User: A tryptophan lies among the nonpolar side chains of a largely helical site on my target, a CopG family transcriptional regulator from Nitrososphaerota. I have a 77-residue minibinder whose two helices are modelled against that site.

Target: MSEEQKRKTETMSFRLDSHVLDKIRAESESEGVSLNVLANKIFSRYVDWDMFEPKVGMIPVAKPIVSALFQKLSEQETIELAKQIGQSIVSDISTFMKGSMDIDSFVSWFVTRMKISDFDMNHTINDSKHTYIIKHDLGYNWSLYHKTVLELIFNNVLEKKIDFQIKEMMMEISFEK

Starting binder: GDDFDDDFDSDSDSDSESESERNFLKFQAFFLKSILDFLKKVLEISIERGDSEGVVEVLKLIISAEFALQRVEELLS

Computed backbone of the complex, before any changes:
Amino acid sequence: MSEEQKRKTETMSFRLDSHVLDKIRAESESEGVSLNVLANKIFSRYVDWDMFEPKVGMIPVAKPIVSALFQKLSEQETIELAKQIGQSIVSDISTFMKGSMDIDSFVSWFVTRMKISDFDMNHTINDSKHTYIIKHDLGYNWSLYHKTVLELIFNNVLEKKIDFQIKEMMMEISFEK
Amino acid sequence: GDDFDDDFDSDSDSDSESESERNFLKFQAFFLKSILDFLKKVLEISIERGDSEGVVEVLKLIISAEFALQRVEELLS
Repeated sequence: MSEEQKRKTETMSFRLDSHVLDKIRAESESEGVSLNVLANKIFSRYVDWDMFEPKVGMIPVAKPIVSALFQKLSEQETIELAKQIGQSIVSDISTFMKGSMDIDSFVSWFVTRMKISDFDMNHTINDSKHTYIIKHDLGYNWSLYHKTVLELIFNNVLEKKIDFQIKEMMMEISFEK
Repeated sequence: GDDFDDDFDSDSDSDSESESERNFLKFQAFFLKSILDFLKKVLEISIERGDSEGVVEVLKLIISAEFALQRVEELLS
């Protein structure tokens, strides 16, 4: 039994503009999911994030600005900062979630964060091995930062091995579920 | 095509769904805290290097990120 079978679902109907529905159908085909699965993702993101976005005041940061911020750091400074931040994240999760975090929840959140930031991401599954390839144009230090933080979370909170390949414009993440 | 998933749950346990939503918001808070720590470090480096335009740019981002974190934490309370 999957975690998903613990959730209650209900049915509702609504009328959408045909061009909106056409794009949603095309997207569901592109992602290889049913329309119901995609609709649930869209509404879940809305209630978890988008309805709060204007009120939360999220920073609309252009990618060149993010790239420039990471370019201010050396590789060593990037690693040191990522370790400091990653250790703080591990401590907060341990304190406020008391070991209730699991790999499915964390990966779901991380994937959502990448998608709302408009990064190209491919997900493949081979047996029980999950591989995510994230393509970006933000520089090697972006990849290095995220590798370092994710490694700390996987090792110290999830207690799962994670493997990386990182490049100037790519980060590959692999782990067993 | 329409697809009714076999993951339908009987909802006598709304606390389970609410717990999942709270976990997601907790990750958002961790994310925003990490952004703040990153920006504060870049601010420190920009000050040390005399990068006046970088200091102003980063300060604006810090203010926006602090505001966002406060609102996420309000949703968690």

Reply: That tryptophan is the target's W109. Every structure and binding effect here comes from prediction, not laboratory measurement. Each mutation is made in the binder and compared with the parent, the best design so far.

User: Does R71L, in the second helix, improve binding?

Reply: No, it's predicted to be roughly neutral, so the parent stays. R71 rests on target K55 and V56 and hydrogen-bonds to the K55 backbone. Leucine cannot make that bond, but the variant's pose is too uncertain to interpret.

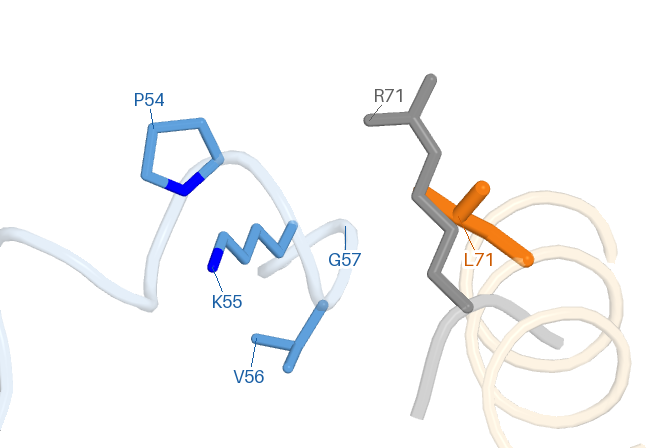
R71L beside target P54, K55, V56 and G57, with the old side chain gray, the new one orange and target residues blue. Throughout, dashed lines are the polar contacts of just the one model drawn; the discussion ignores those that don't recur across predictions.

User: Is the S12K variant a stronger or weaker binder?

Reply: Neither, it's predicted to be about on par, and it isn't kept. S12, in the first helix, has no consistent target contact, and the lysine variant cannot be placed reliably.

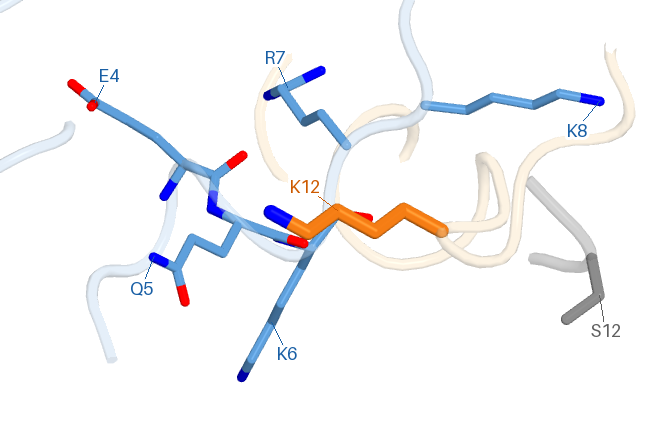
S12K overlaid on the parent's pose, with target residues E4 through K8.

User: Is binding lost with F30I, in the first helix?

Reply: No, a large gain is predicted, and this design becomes the parent. Isoleucine keeps phenylalanine's contacts with target D92, I93 and M97 and adds I89. The pose shifts: binder L61 meets target L69, while binder A68 loses its backbone hydrogen bond to target V56, and binder R71 stops packing against K55 and V56. The smaller, branched side chain may let the helix seat better.

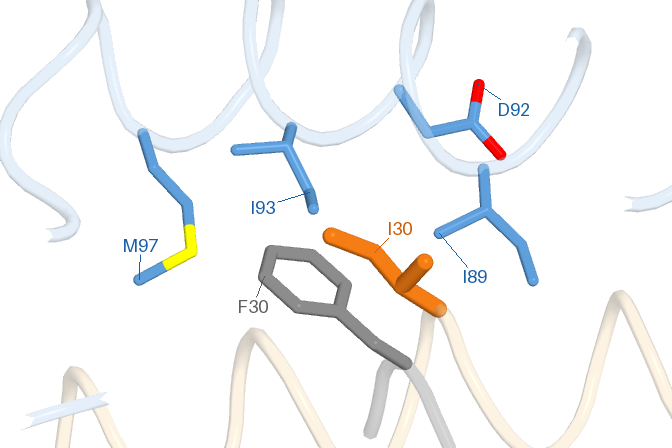
F30I with target I89, D92, I93 and M97.

User: Does F24Y weaken binding?

Reply: Yes, in the prediction it does, so it's dropped. F24, in the first helix, lies against target P54, W109 and T112. Tyrosine moves to W49 and F52, and binder K26 picks up target F96. The added hydroxyl perhaps fits poorly where the original ring sits.

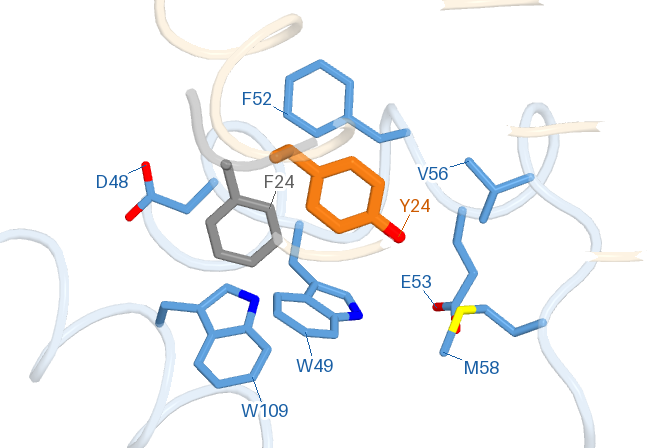
F24Y with target W49, F52, W109 and nearby residues.

User: Is F27Y, a helical turn along, expected to keep, gain or lose binding?

Reply: It's likely to lose binding, and the parent stands. Like phenylalanine, tyrosine touches target M97, M101, F106 and W109, and it adds hydrogen bonds to S105 and the F106 backbone. Binder S64 gains target I59, but binder L61 leaves target L69. The new bonds may not repay the cost of taking a hydroxyl out of water.

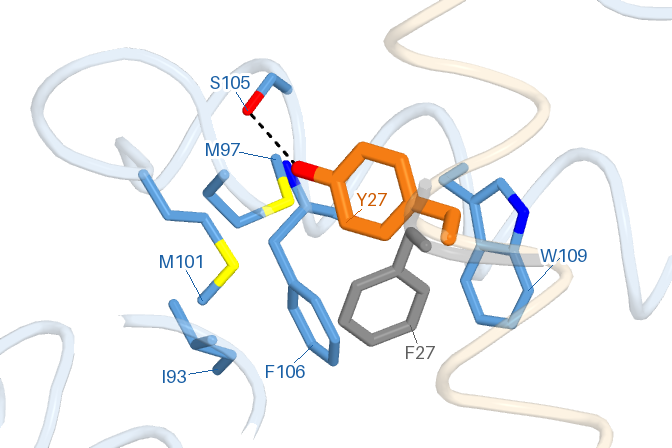
F27Y among target I93, M97, M101, S105, F106 and W109.

User: Would F38M help or hurt the interaction?

Reply: It's predicted to hurt badly and is set aside. F38, in the first helix, fills a pocket of target L69, F70, L73, L81, I85 and Y145. Methionine holds only F70 and L81. Contacts rearrange elsewhere, with binder V42 replacing L61 against target L69, but a slender chain apparently cannot substitute for the broad ring.

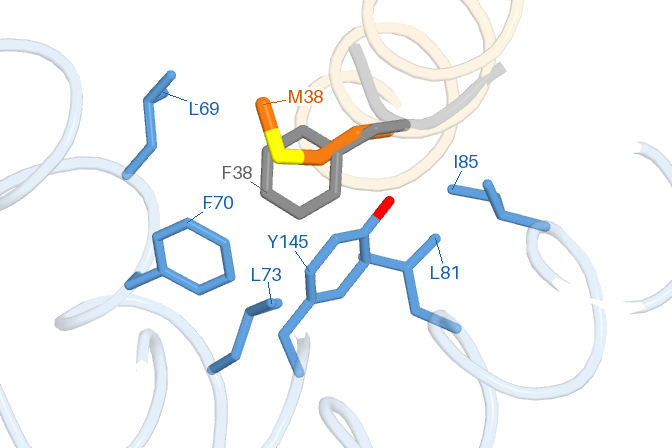
F38M with target L69, F70, L73, L81, I85 and Y145.

User: Does F27H improve binding?

Reply: No, it makes predicted binding far worse, so F27 stays. Histidine retains target M97, M101, F106 and W109 and hydrogen-bonds to S105. Binder R71 regains target V56, while binder L61 again loses target L69. Together with tyrosine, this suggests the pocket prefers a wholly nonpolar ring.

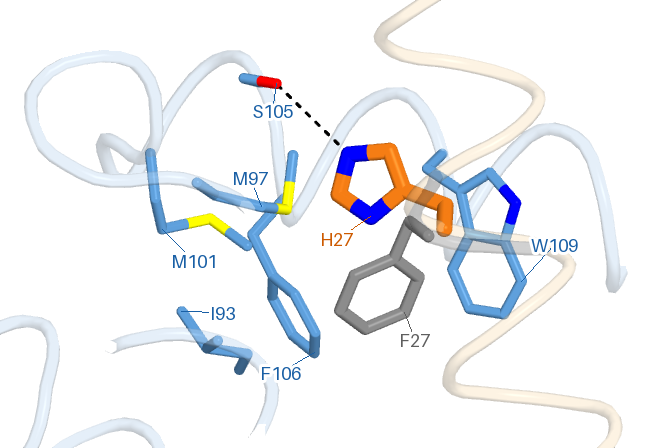
F27H among target I93, M97, M101, S105, F106 and W109.

User: Does A65M, in the second helix, make a stronger or weaker binder?

Reply: Weaker, by prediction, and it isn't adopted. Alanine sits against I59 in a target loop, whereas methionine loses that contact and only grazes V61. There may be little room for a long side chain.

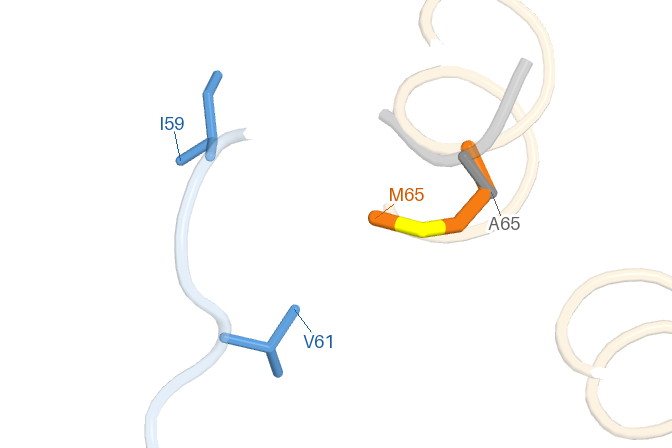
A65M beside target I59 and V61.

User: Is binding lost with V72I, further along that helix?

Reply: Yes, predicted binding declines, so valine stays. Both side chains rest on target V56, and the contacts don't explain the difference.

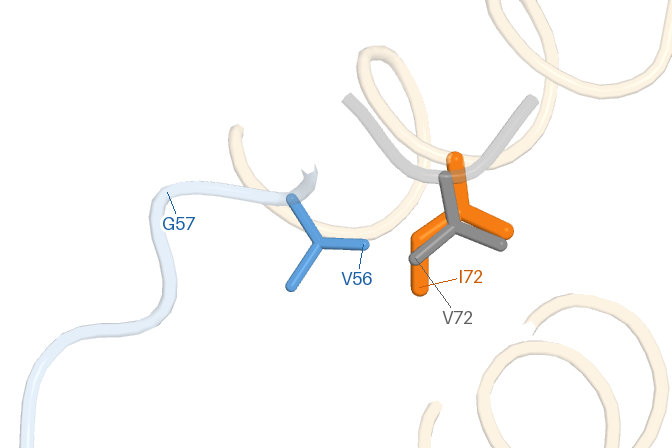
V72I beside target V56 and G57.

User: Does F31W, in the first helix, weaken binding?

Reply: No, it's predicted to strengthen it, and this design becomes the parent, carrying F30I too. Phenylalanine touches target W109 and R113. Tryptophan keeps W109, gives up R113 and reaches I89, H146 and V149. Its larger ring probably fills space that phenylalanine leaves empty.

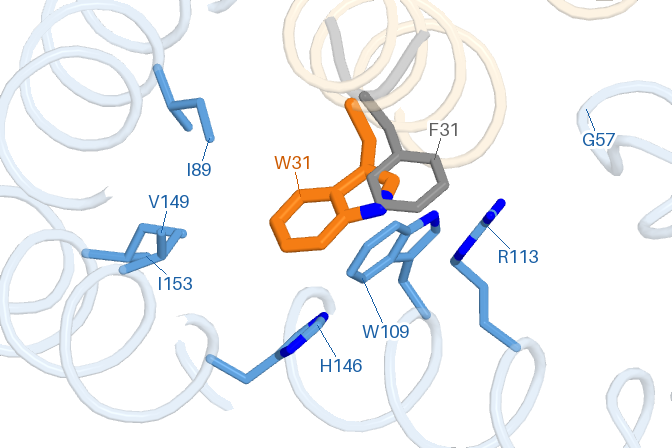
F31W with target I89, W109, R113, H146, V149 and nearby residues.

User: Should Q28E keep, gain or lose binding?

Reply: It's expected to lose binding and isn't kept. Q28, in the first helix, hydrogen-bonds to target W109, R113 and the P54 backbone. Glutamate keeps the W109 bond, forms a salt bridge with R113 and touches M58, but loses P54. Binder L32 and L61 also lose contacts. Glutamine's amide can donate a hydrogen bond to a backbone carbonyl and a carboxylate cannot, which may matter more than the charge pairing.

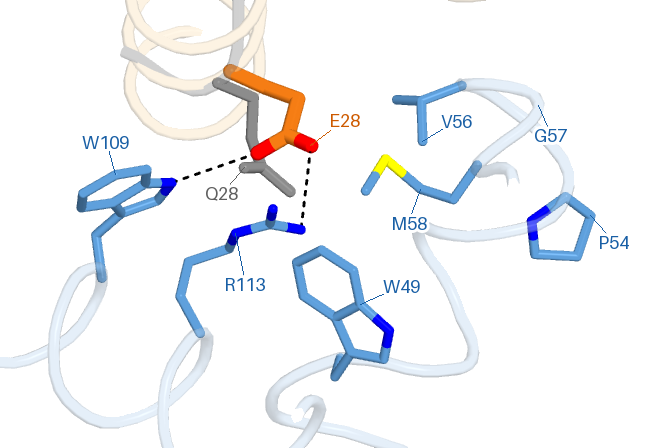
Q28E with target P54, M58, W109, R113 and nearby residues.

User: Would F38R help or hurt?

Reply: Hurt, and heavily, according to the model, so F38 remains. Arginine touches target F70, L81 and Y145 but loses L69, L73 and I85, and binder E21, L61 and A65 lose contacts too. Like methionine, it seems to fill the pocket poorly, and it also brings charge into oily surroundings.

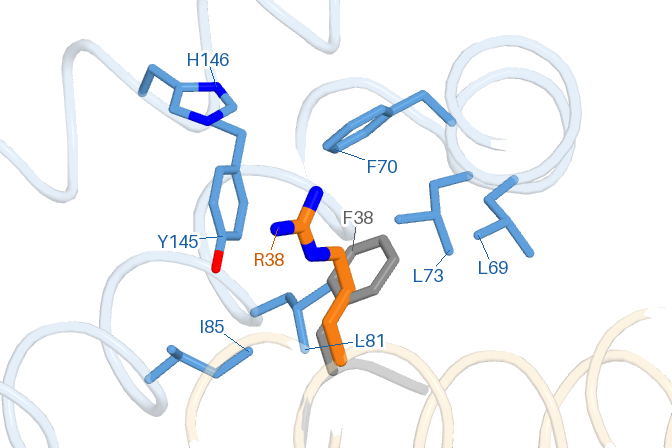
F38R with target L69, F70, L73, L81, I85, Y145 and H146.

User: Does S34E, in the first helix, improve binding?

Reply: No, predicted binding is much worse, and serine is retained. Serine touches just target I89. Glutamate adds I85, a salt bridge to R113 and a hydrogen bond to Y145. But the pose shifts, parting binder F27 from target I93 and binder W31 from target I89 and V149. Fitting a longer, charged side chain here seems to unseat those rings.

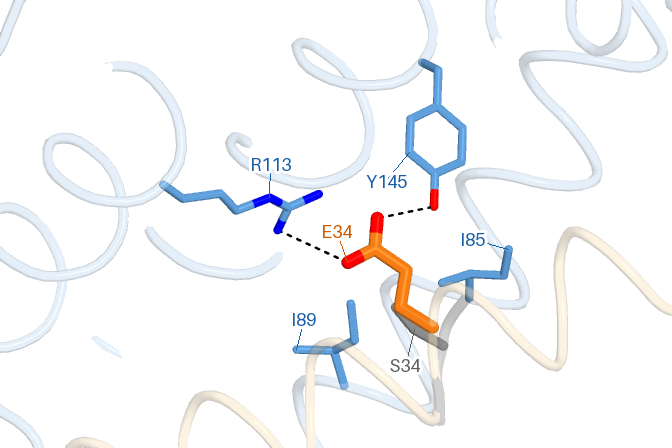
S34E with target I85, I89, R113 and Y145.

User: Is S64T, in the second helix, stronger or weaker than the parent?

Reply: Neither, the predictions are comparable, and the parent stays. Serine only brushes target I59, while threonine's extra methyl group comes with packing against I59 and P60. Binder E21 also trades target F52 for R45 and W49, with no evident net benefit.

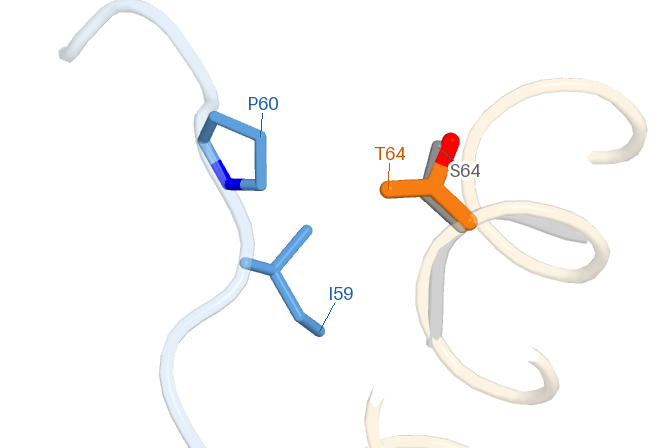
S64T beside target I59 and P60.

User: Is binding lost with D37K, in the first helix?

Reply: No, it's predicted to be preserved, though the mutation isn't carried forward. Both residues touch target I85, and lysine adds a hydrogen bond to S88. Tolerance of either charge suggests a position partly open to water.

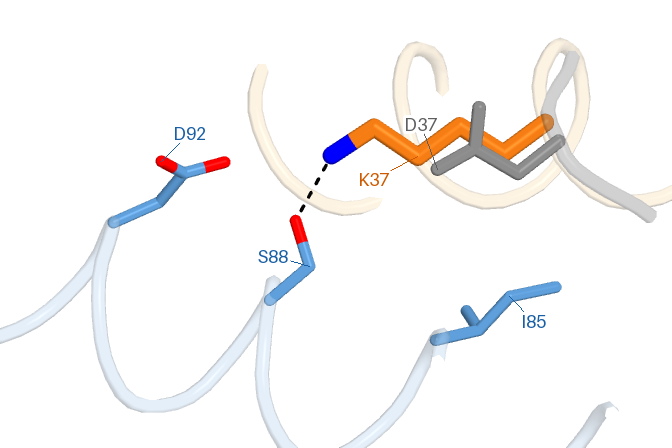
D37K with target I85, S88 and D92.

User: Does D5F weaken binding?

Reply: No, predicted binding looks unaffected, and the parent is unchanged. This position is in the loop at the binder's N-terminus, where neither aspartate nor phenylalanine holds a lasting target contact.

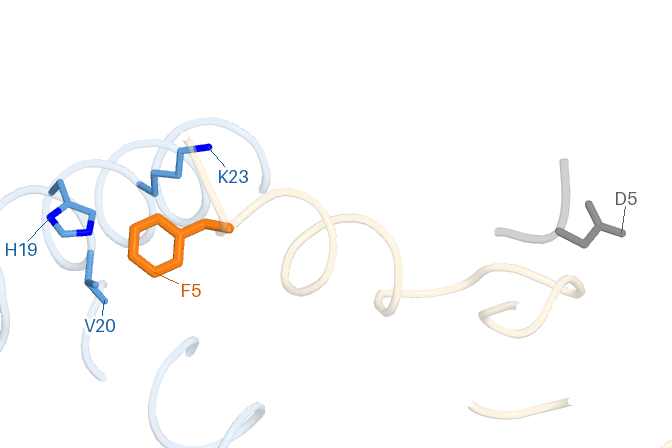
D5F with target H19, V20 and K23, the parent overlaid on the new pose.

User: Is F24M expected to keep, gain or lose binding?

Reply: It's likely to keep it, without displacing the parent. Methionine holds target W109 but releases P54 and T112, while binder Q28 gains a hydrogen bond to the target's G57 backbone. Since tyrosine leaves W109 and fares worse, nonpolar contact with that tryptophan may count for more than having a ring.

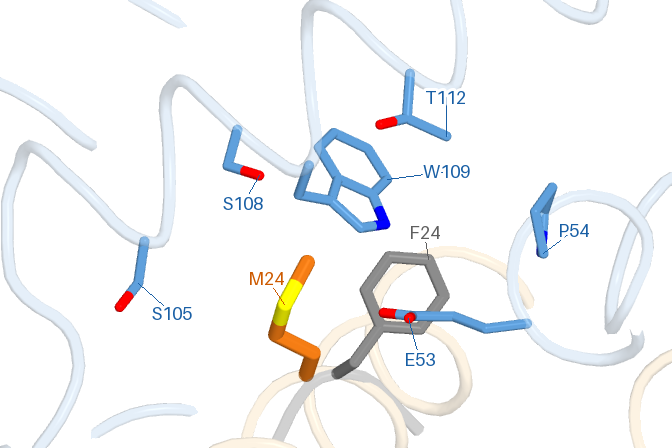
F24M with target P54, W109, T112 and nearby residues.

User: Would K26R, in the first helix, help or hurt?

Reply: Neither, really, as modelled, so lysine stays. Both side chains are long and positively charged, and both lie against target M97.

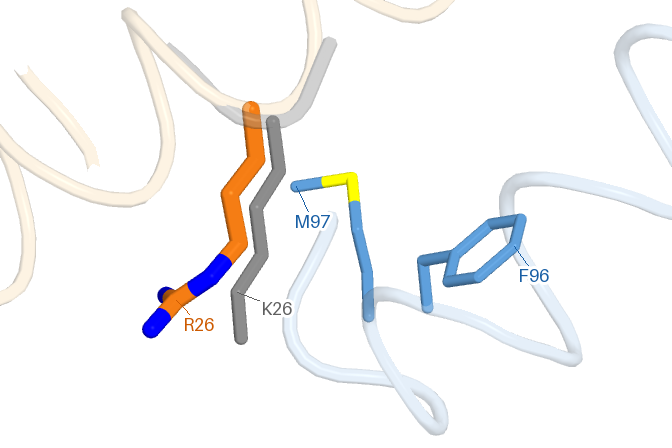
K26R beside target F96 and M97.

User: Which design is best overall?

Reply: The one carrying F30I and F31W. Its predicted binding is far better than the starting binder's, and its interface is modelled with confidence.

Best design: GDDFDDDFDSDSDSDSESESERNFLKFQAIWLKSILDFLKKVLEISIERGDSEGVVEVLKLIISAEFALQRVEELLS

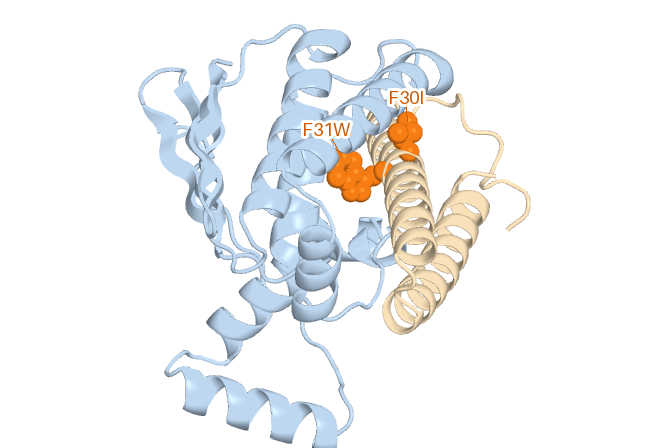
The whole final complex, with the target pale blue, the binder pale orange and side chains that differ from the start as orange spheres.

User: What does this target want from a binder?

Reply: The predictions favor a closely fitted nonpolar face on the binder's first helix. That means a phenylalanine at position 27 against target M97, F106 and W109, a branched isoleucine at 30 against I89 and I93, and a large tryptophan at 31 reaching H146 and V149. Position 38 needs its phenylalanine in the pocket around target F70, L81 and Y145.

Around that core, they favor phenylalanine or methionine at binder position 24, a neutral glutamine at 28 and a small serine at 34. On the second helix, alanine at 65 and valine at 72 fare better than the larger replacements tried. Positions 5, 26, 37 and 64 tolerate their mutations without a predicted gain.

The predictions argue against polar rings at 24 or 27, flexible chains at 38 and glutamate at 28 or 34. On this surface, an added hydrogen bond or salt bridge appears to be a poor trade when it disturbs the nonpolar packing.